# Shaping a minibinder for a PadR regulator, swap by swap

The surface this binder covers has two neighboring parts. One is a helical patch of tyrosines and a histidine, with an aspartate close by. The other is a loop rich in glycine and proline, flanked by strands carrying lysine and arginine. Both belong to the target, a transcription regulator PadR N-terminal domain-containing protein from Lacticaseibacillus.

Target sequence: MRRLPSQLLKGSLEGALLQVIANRETYAYEIHQALVDAGFGEIADGTIYPLLLKLEKANQISGEKRASPNGGPPRKYYHLLPAGQAALAAFDADWTQLATAMRRLKGVGK

The starting design, an 84-residue minibinder: GEEMREFDPKLFKAFVDSLSEEELEEFIRALRGTAEEALAFLERMYRESPTEPSANVFYQFKLAVASGEAEDYMEWMLREAEKR

A model of the two together, with the target as the first chain:
């Protein structure tokens, strides 16, 4: 599967991370799989983790250690904080504005 | 990007079982040291013997370092390695 151009990925990935975490509490491996399954394509290993740290430092998500279901090392599970809910809502509004603008441009001349 | 493969305790056991006595002692020393020392050991083992176990342990620990989870992984790995 083709990789998204880096500029599009950079502009969408933080909002996508917030959305995946909003859908359910989850950890980095599952987040990566959810993004691939949604059609983001190939995502480099080192792309998601710095963004998760950024979102934590911004108090948008919180990570908690939990026992791994497969008996391995504990996993860091994330959930949204109130600032993360607000950031996701803002991203959704921005995305809708962009999508609407693009749809209008594609319809010009009809 | 590369597909991220989840850390697998069964592959960790296979990795540890494959180590010589000298390599196991070195691994335990690295696990009691720094994340950088542990990562360097795991990278060397993978390069010398690129098996499914060595790859899983190396790449998943490398990701754990990047995600700030290295200490939790090292604690778990040390406990499991000492069982051998």

Each design makes one or two swaps in the current lead, the best design up to that point. All structures and outcomes here are computed rather than measured, with each effect judged by comparing predicted interfaces.

## 1. F7→W

Problem: What does F7→W, a larger ring in the binder's N-terminal loop, do to the starting design?

Solution: It is predicted to be deleterious. F7 rests against target P73 and makes a backbone hydrogen bond to target N70. With tryptophan, the binder cannot be placed reliably, perhaps because room is limited. F7 stays.

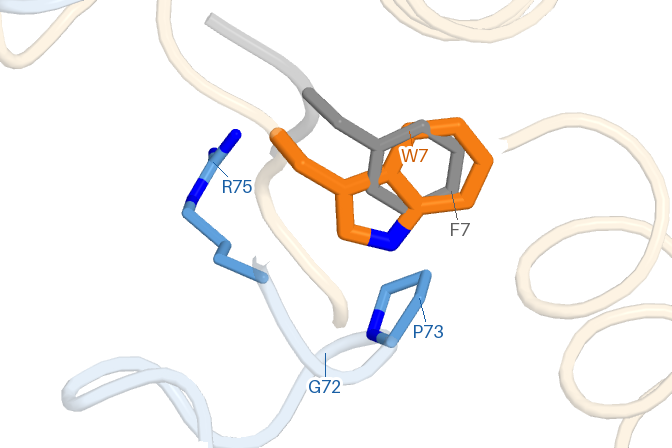
F7→W, with the old side chain gray, the new one orange, and target G72, P73 and R75 blue. These views use one predicted model apiece and draw its polar contacts as dashes; the discussion ignores those that don't recur across predictions.

## 2. A66→R

Problem: How does A66→R, a long, charged side chain in binder helix 4, affect the design?

Solution: The predicted effect is neutral. Alanine only grazes target Y49 and L53, whereas arginine lies against Y49. The closer contact brings no clear gain, so the current lead stands.

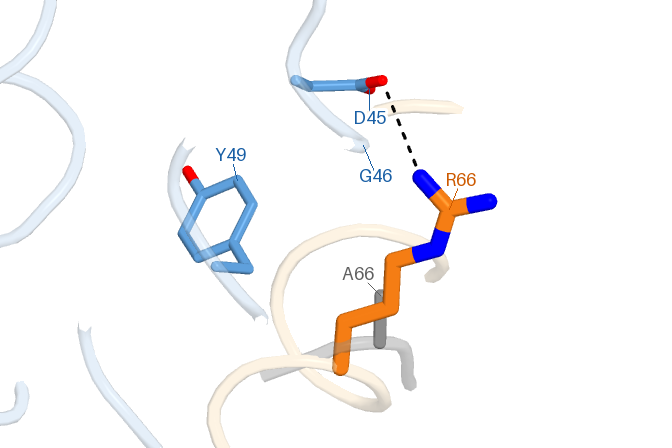
A66→R beside target D45, G46 and Y49.

## 3. W76→I

Problem: What follows from W76→I in binder helix 5?

Solution: This design is predicted to bind far more weakly and is dropped. W76 lies against target G72 and P73 and hydrogen-bonds to the backbone of G71 and G72. Isoleucine has neither a flat ring nor a side-chain NH, which may be why no convincing complex emerges.

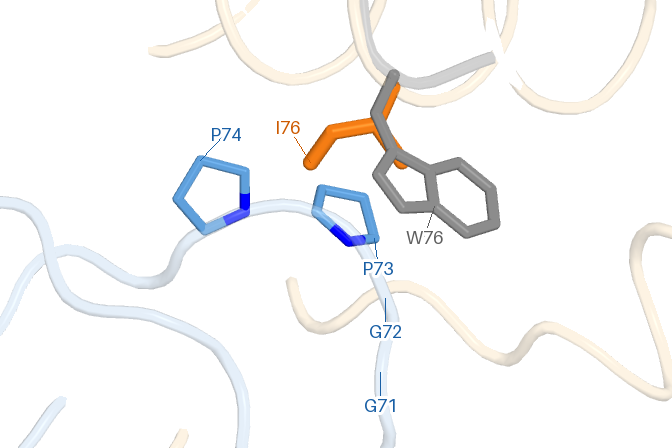
W76→I overlaid on the earlier pose, with target G71, G72, P73 and P74.

## 4. R5→W

Problem: How does the binder's N-terminal loop respond to R5→W?

Solution: The swap is predicted to be strongly deleterious, and R5 stays. Arginine merely brushes target Y29, yet tryptophan leaves the binder's position uncertain. So faint a contact does not explain the size of the loss.

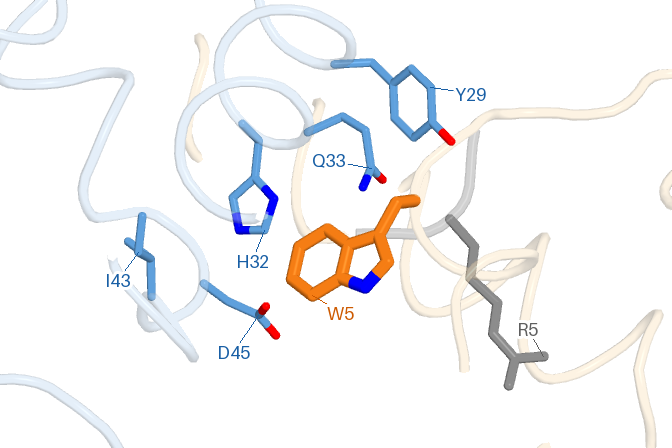
R5→W near target Y29, H32, Q33 and D45.

## 5. M4→A and E6→L

Problem: What do M4→A and E6→L do together in the same loop?

Solution: The pair is predicted to weaken binding and is set aside. M4 hardly reaches the target, but E6 sits against target Y27 and Y29, hydrogen-bonds to Y27 and forms a salt bridge with target R75. The variant has no dependable placement. Losing the glutamate is a plausible cause, though neither swap is tested alone.

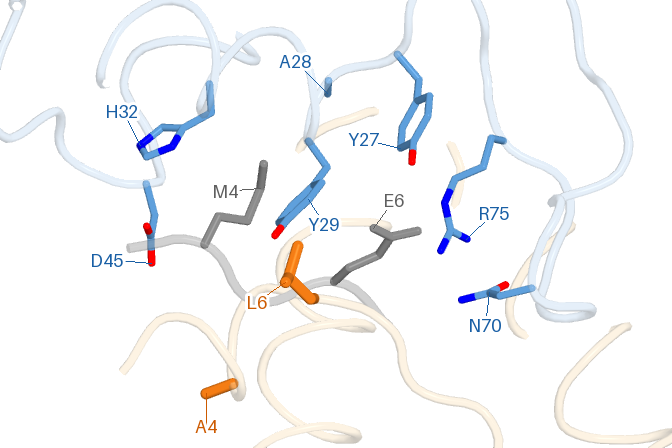
M4→A and E6→L overlaid on the earlier pose, with target Y27, Y29 and R75.

## 6. F7→D and Y73→W

Problem: What happens when F7→D in the binder's loop joins Y73→W in helix 5?

Solution: Predicted binding is much weaker, and neither swap is kept. Binder F7 and Y73 both touch target P73, and Y73 also hydrogen-bonds to target R75. The new design finds no clear docking position. Either swap, or both, could disturb the aromatic cover around the proline.

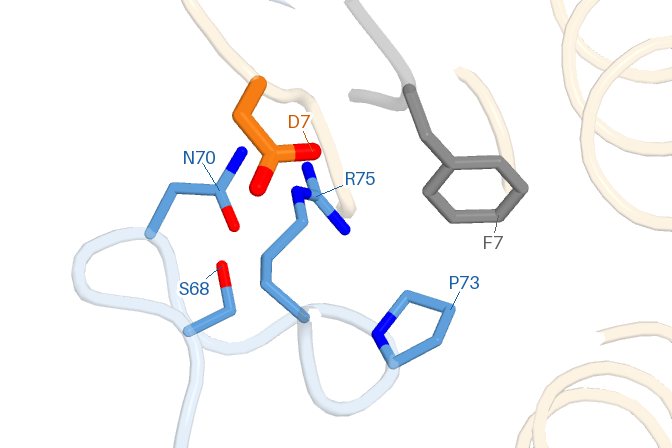
F7→D overlaid on the earlier pose, with target N70, P73 and R75.

## 7. L63→F

Problem: What comes of L63→F, an aromatic ring in binder helix 4?

Solution: The design is predicted to bind more tightly and becomes the current lead. Leucine leans on target Y49, while phenylalanine settles against target A28, Y29, H32 and D45. Its broad ring seems to fit this patch better.

Other contacts adjust. Binder Q60 gains a hydrogen bond to target Y29, binder F7 and P9 trade target N70 for G72 and G71 respectively, and binder S67 eases off target Y49.

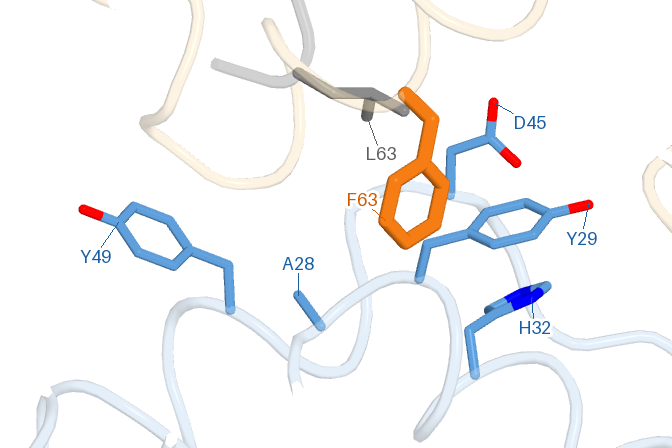
L63→F among target A28, Y29, H32, D45 and Y49.

## 8. K62→L and F63→Y

Problem: How do the adjacent swaps K62→L and F63→Y fare in binder helix 4?

Solution: Together they are predicted to be highly deleterious, so the current lead holds. Leucine cannot make K62's salt bridge with target D45, and tyrosine adds a hydroxyl to the ring lying on the helical patch. Either might account for the uncertain complex that results.

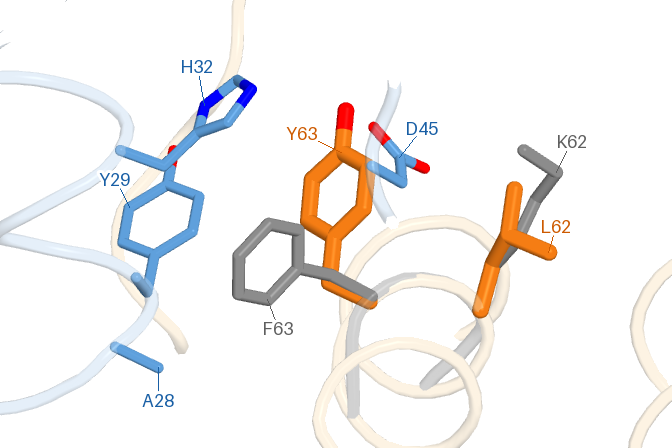
K62→L and F63→Y overlaid on the earlier pose, with target A28, Y29, H32 and D45.

## 9. F7→V and P9→D

Problem: What is the effect of F7→V in the binder's loop with P9→D in helix 1?

Solution: The design is predicted to bind far more weakly and is not kept. F7 covers target G72 and P73, but valine makes no lasting contact. P9 touches target G71, whereas aspartate meets N70 and hydrogen-bonds to the G72 backbone.

The binder also shifts. Its E6 loses target Y27 and Y29, and its R5 pairs with target E30 but approaches the like-charged R24. The new contacts apparently do not repay the losses.

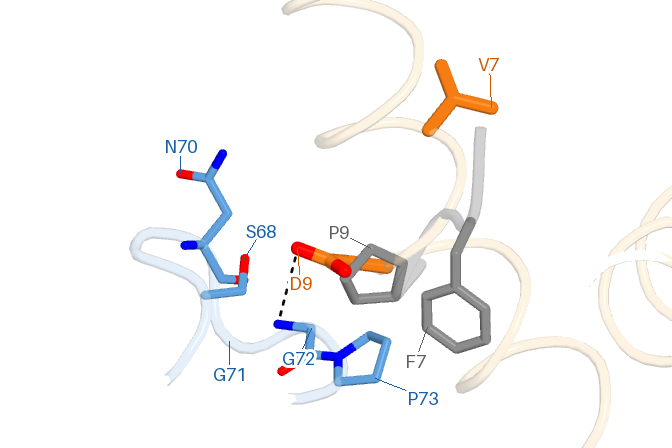
F7→V and P9→D, with the old binder overlaid on the new pose, near target N70, G71, G72 and P73.

## 10. W76→L

Problem: What does W76→L do in binder helix 5?

Solution: It is predicted to be strongly deleterious, and W76 stays. In the current lead, tryptophan covers target G72 and P73 and hydrogen-bonds to the G72 backbone. Leucine, like isoleucine, gives no reliable placement, suggesting that hydrophobicity alone is not enough here.

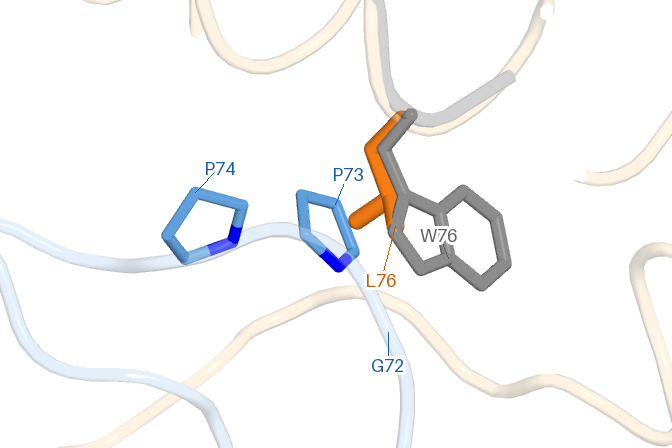
W76→L overlaid on the earlier pose, with target G72, P73 and P74.

## 11. R5→H

Problem: How does R5→H play out in the binder's N-terminal loop?

Solution: The swap is predicted to be neutral and is not carried forward. In the current lead, R5 makes a backbone hydrogen bond to target Y29, which histidine only skims. Arginine itself seems dispensable, so tryptophan's earlier cost may reflect its bulk.

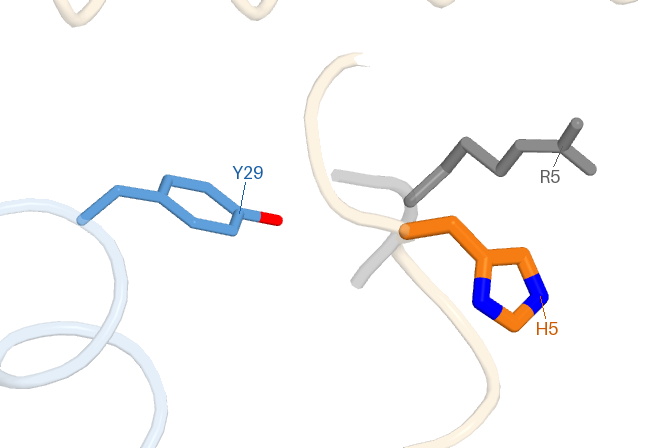
R5→H beside target Y29.

## 12. F7→D and W76→E

Problem: What happens with two acidic swaps, F7→D in the binder's loop and W76→E in helix 5?

Solution: Much weaker binding is predicted, and both are discarded. The original rings each lie against target G72 and P73, and without them the complex is poorly defined. Carboxylates probably suit this uncharged turn badly, although their separate effects are unknown.

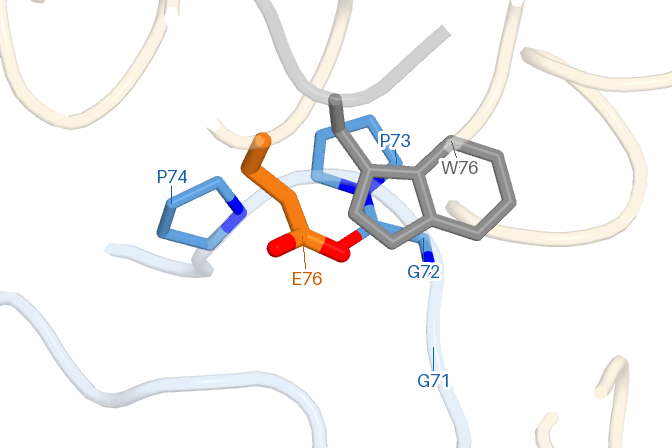
W76→E beside target G71, G72, P73 and P74.

## 13. M4→F and E69→Y

Problem: What about two aromatic swaps, M4→F in the binder's loop and E69→Y in helix 5?

Solution: The pair is predicted to be highly deleterious, leaving the current lead in place. There, M4 makes a backbone hydrogen bond to target Y29, and E69 hydrogen-bonds to the backbone of target K76. The variant cannot be docked with any certainty, and these contacts do not reveal which swap is responsible.

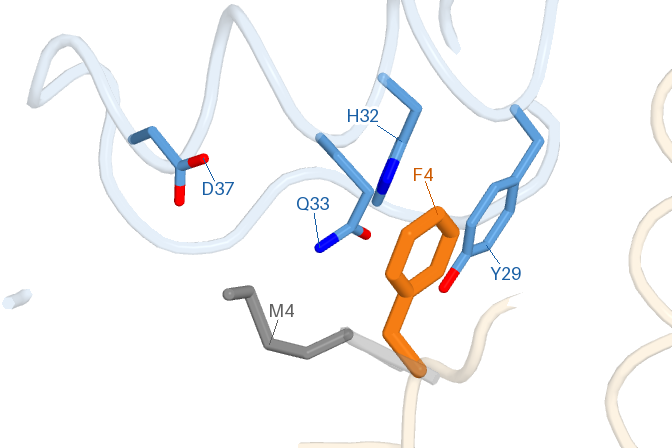
M4→F overlaid on the earlier pose, with target Y29, H32, Q33 and D37.

## 14. Q60→A

Problem: What results from Q60→A, which shortens a side chain in binder helix 4?

Solution: It is predicted to be beneficial, and this design becomes the current lead. Q60 touches target Y29 and hydrogen-bonds to it, while alanine has no consistent contact. Meanwhile, binder M4 gains target H32 and binder P9 gains target G72. The smaller residue may let the rest of the interface settle, and the lost hydrogen bond may have offered little over one with water.

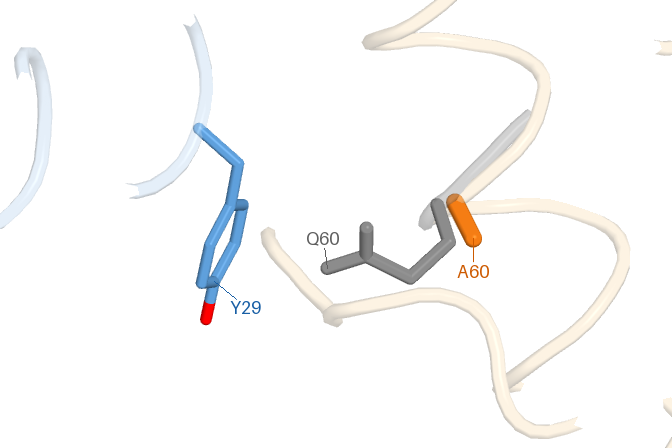
Q60→A beside target Y29.

## 15. F63→I

Problem: How does F63→I, a branched side chain in binder helix 4, compare?

Solution: It is predicted to bind far more weakly, so F63 stays. Isoleucine touches target Y49, as leucine did, instead of A28, Y29, H32 and D45. Binder K62 loses its salt bridge with D45, and binder P9 leaves the target's glycines, while binder E3 and M4 pick up contacts with D45. The helical patch appears to favor the flat ring over either aliphatic chain.

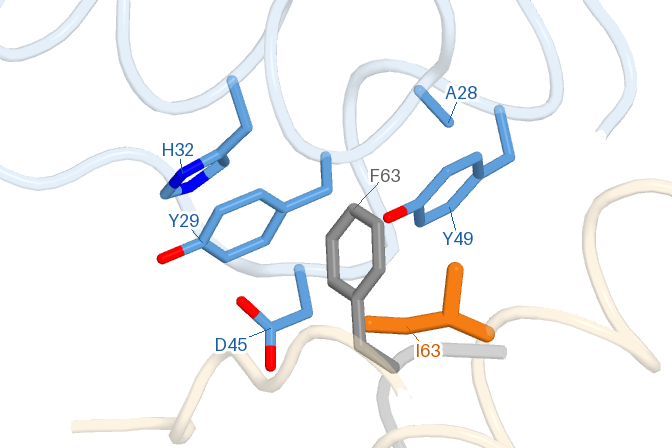
F63→I among target A28, Y29, H32, D45 and Y49.

## 16. M4→R and S67→N

Problem: What do M4→R in the binder's loop and S67→N in helix 4 do together?

Solution: The design is predicted to bind more tightly and takes over as the current lead. M4 rests on target Y29, H32 and Q33. Arginine keeps Y29 and H32, hydrogen-bonds to H32 and the target's I43 backbone, and forms a salt bridge with target D45.

Binder S67 scarcely reaches target A28 and Y49, whereas asparagine sits against both and hydrogen-bonds to the D45 backbone. Elsewhere, binder E6 gains a backbone hydrogen bond to target Y29, and binder E69 loses its bond to target K76. Better polar pairing around D45 is a likely explanation, but neither swap can be credited alone.

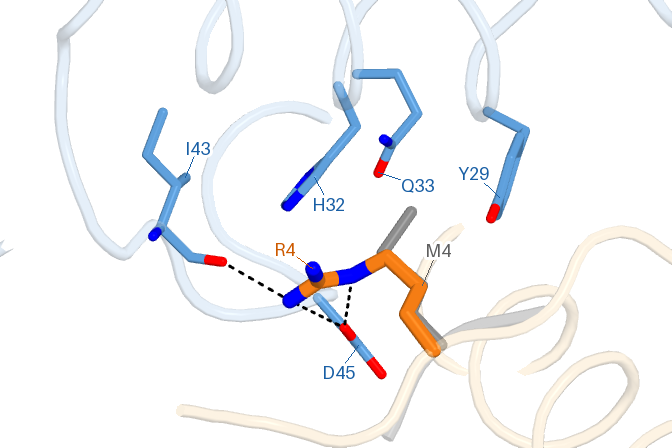
M4→R among target Y29, H32, Q33, I43 and D45.

## 17. E69→R and Y73→I

Problem: What is the effect of E69→R and Y73→I, both in binder helix 5?

Solution: The pair is predicted to be deleterious and is not adopted. E69 only grazes target K76. Arginine lies against it and hydrogen-bonds to the target's P74 backbone, but also nears the positive charge of target K65. Isoleucine keeps tyrosine's contact with target P73, while binder D72 slips off P74. Charge repulsion, the missing ring or both may outweigh the gains.

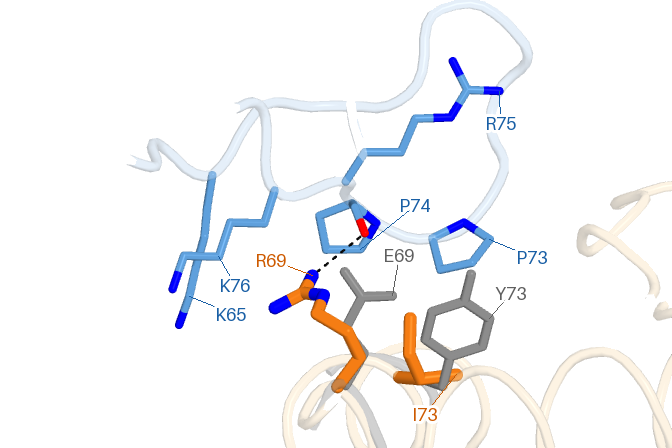
E69→R and Y73→I near target K65, P73, P74 and K76.

## What this target wants from a binder

The best overall is design 16, which carries M4→R, Q60→A, L63→F and S67→N. Its interface is modelled with confidence, and it is predicted to bind far more tightly than the start.

Final sequence: GEERREFDPKLFKAFVDSLSEEELEEFIRALRGTAEEALAFLERMYRESPTEPSANVFYAFKFAVANGEAEDYMEWMLREAEKR

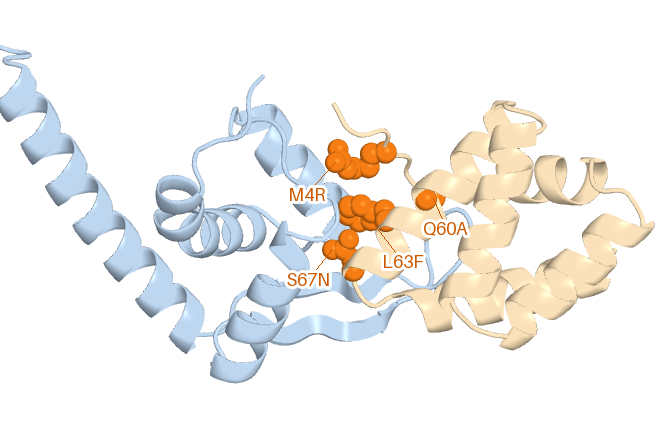
The final complex, with the target pale blue, the binder pale orange, and side chains that differ from the start as orange spheres.

On the helical patch, the predictions favor phenylalanine at binder position 63, against target A28, Y29, H32 and D45. They also favor polar partners around D45, with binder R4 and K62 meeting its charge and N67 its backbone, though these three were only tested in paired swaps. At binder position 60, alanine is preferred to glutamine despite the lost hydrogen bond.

On the glycine-rich loop, the favored designs gather binder F7, Y73 and W76 around target P73. The evidence is clearest for W76, which supplies both a broad ring and a hydrogen bond to the target's backbone. Acidic binder residues meet the flanking strands, with E6 pairing with target R75 and the untested D72 with target K65.

The predictions discourage leucine or isoleucine at binder positions 63 and 76, and tryptophan at 5 or 7. Paired swaps argue more tentatively against small or acidic residues at binder position 7, and against positive charge near target K65.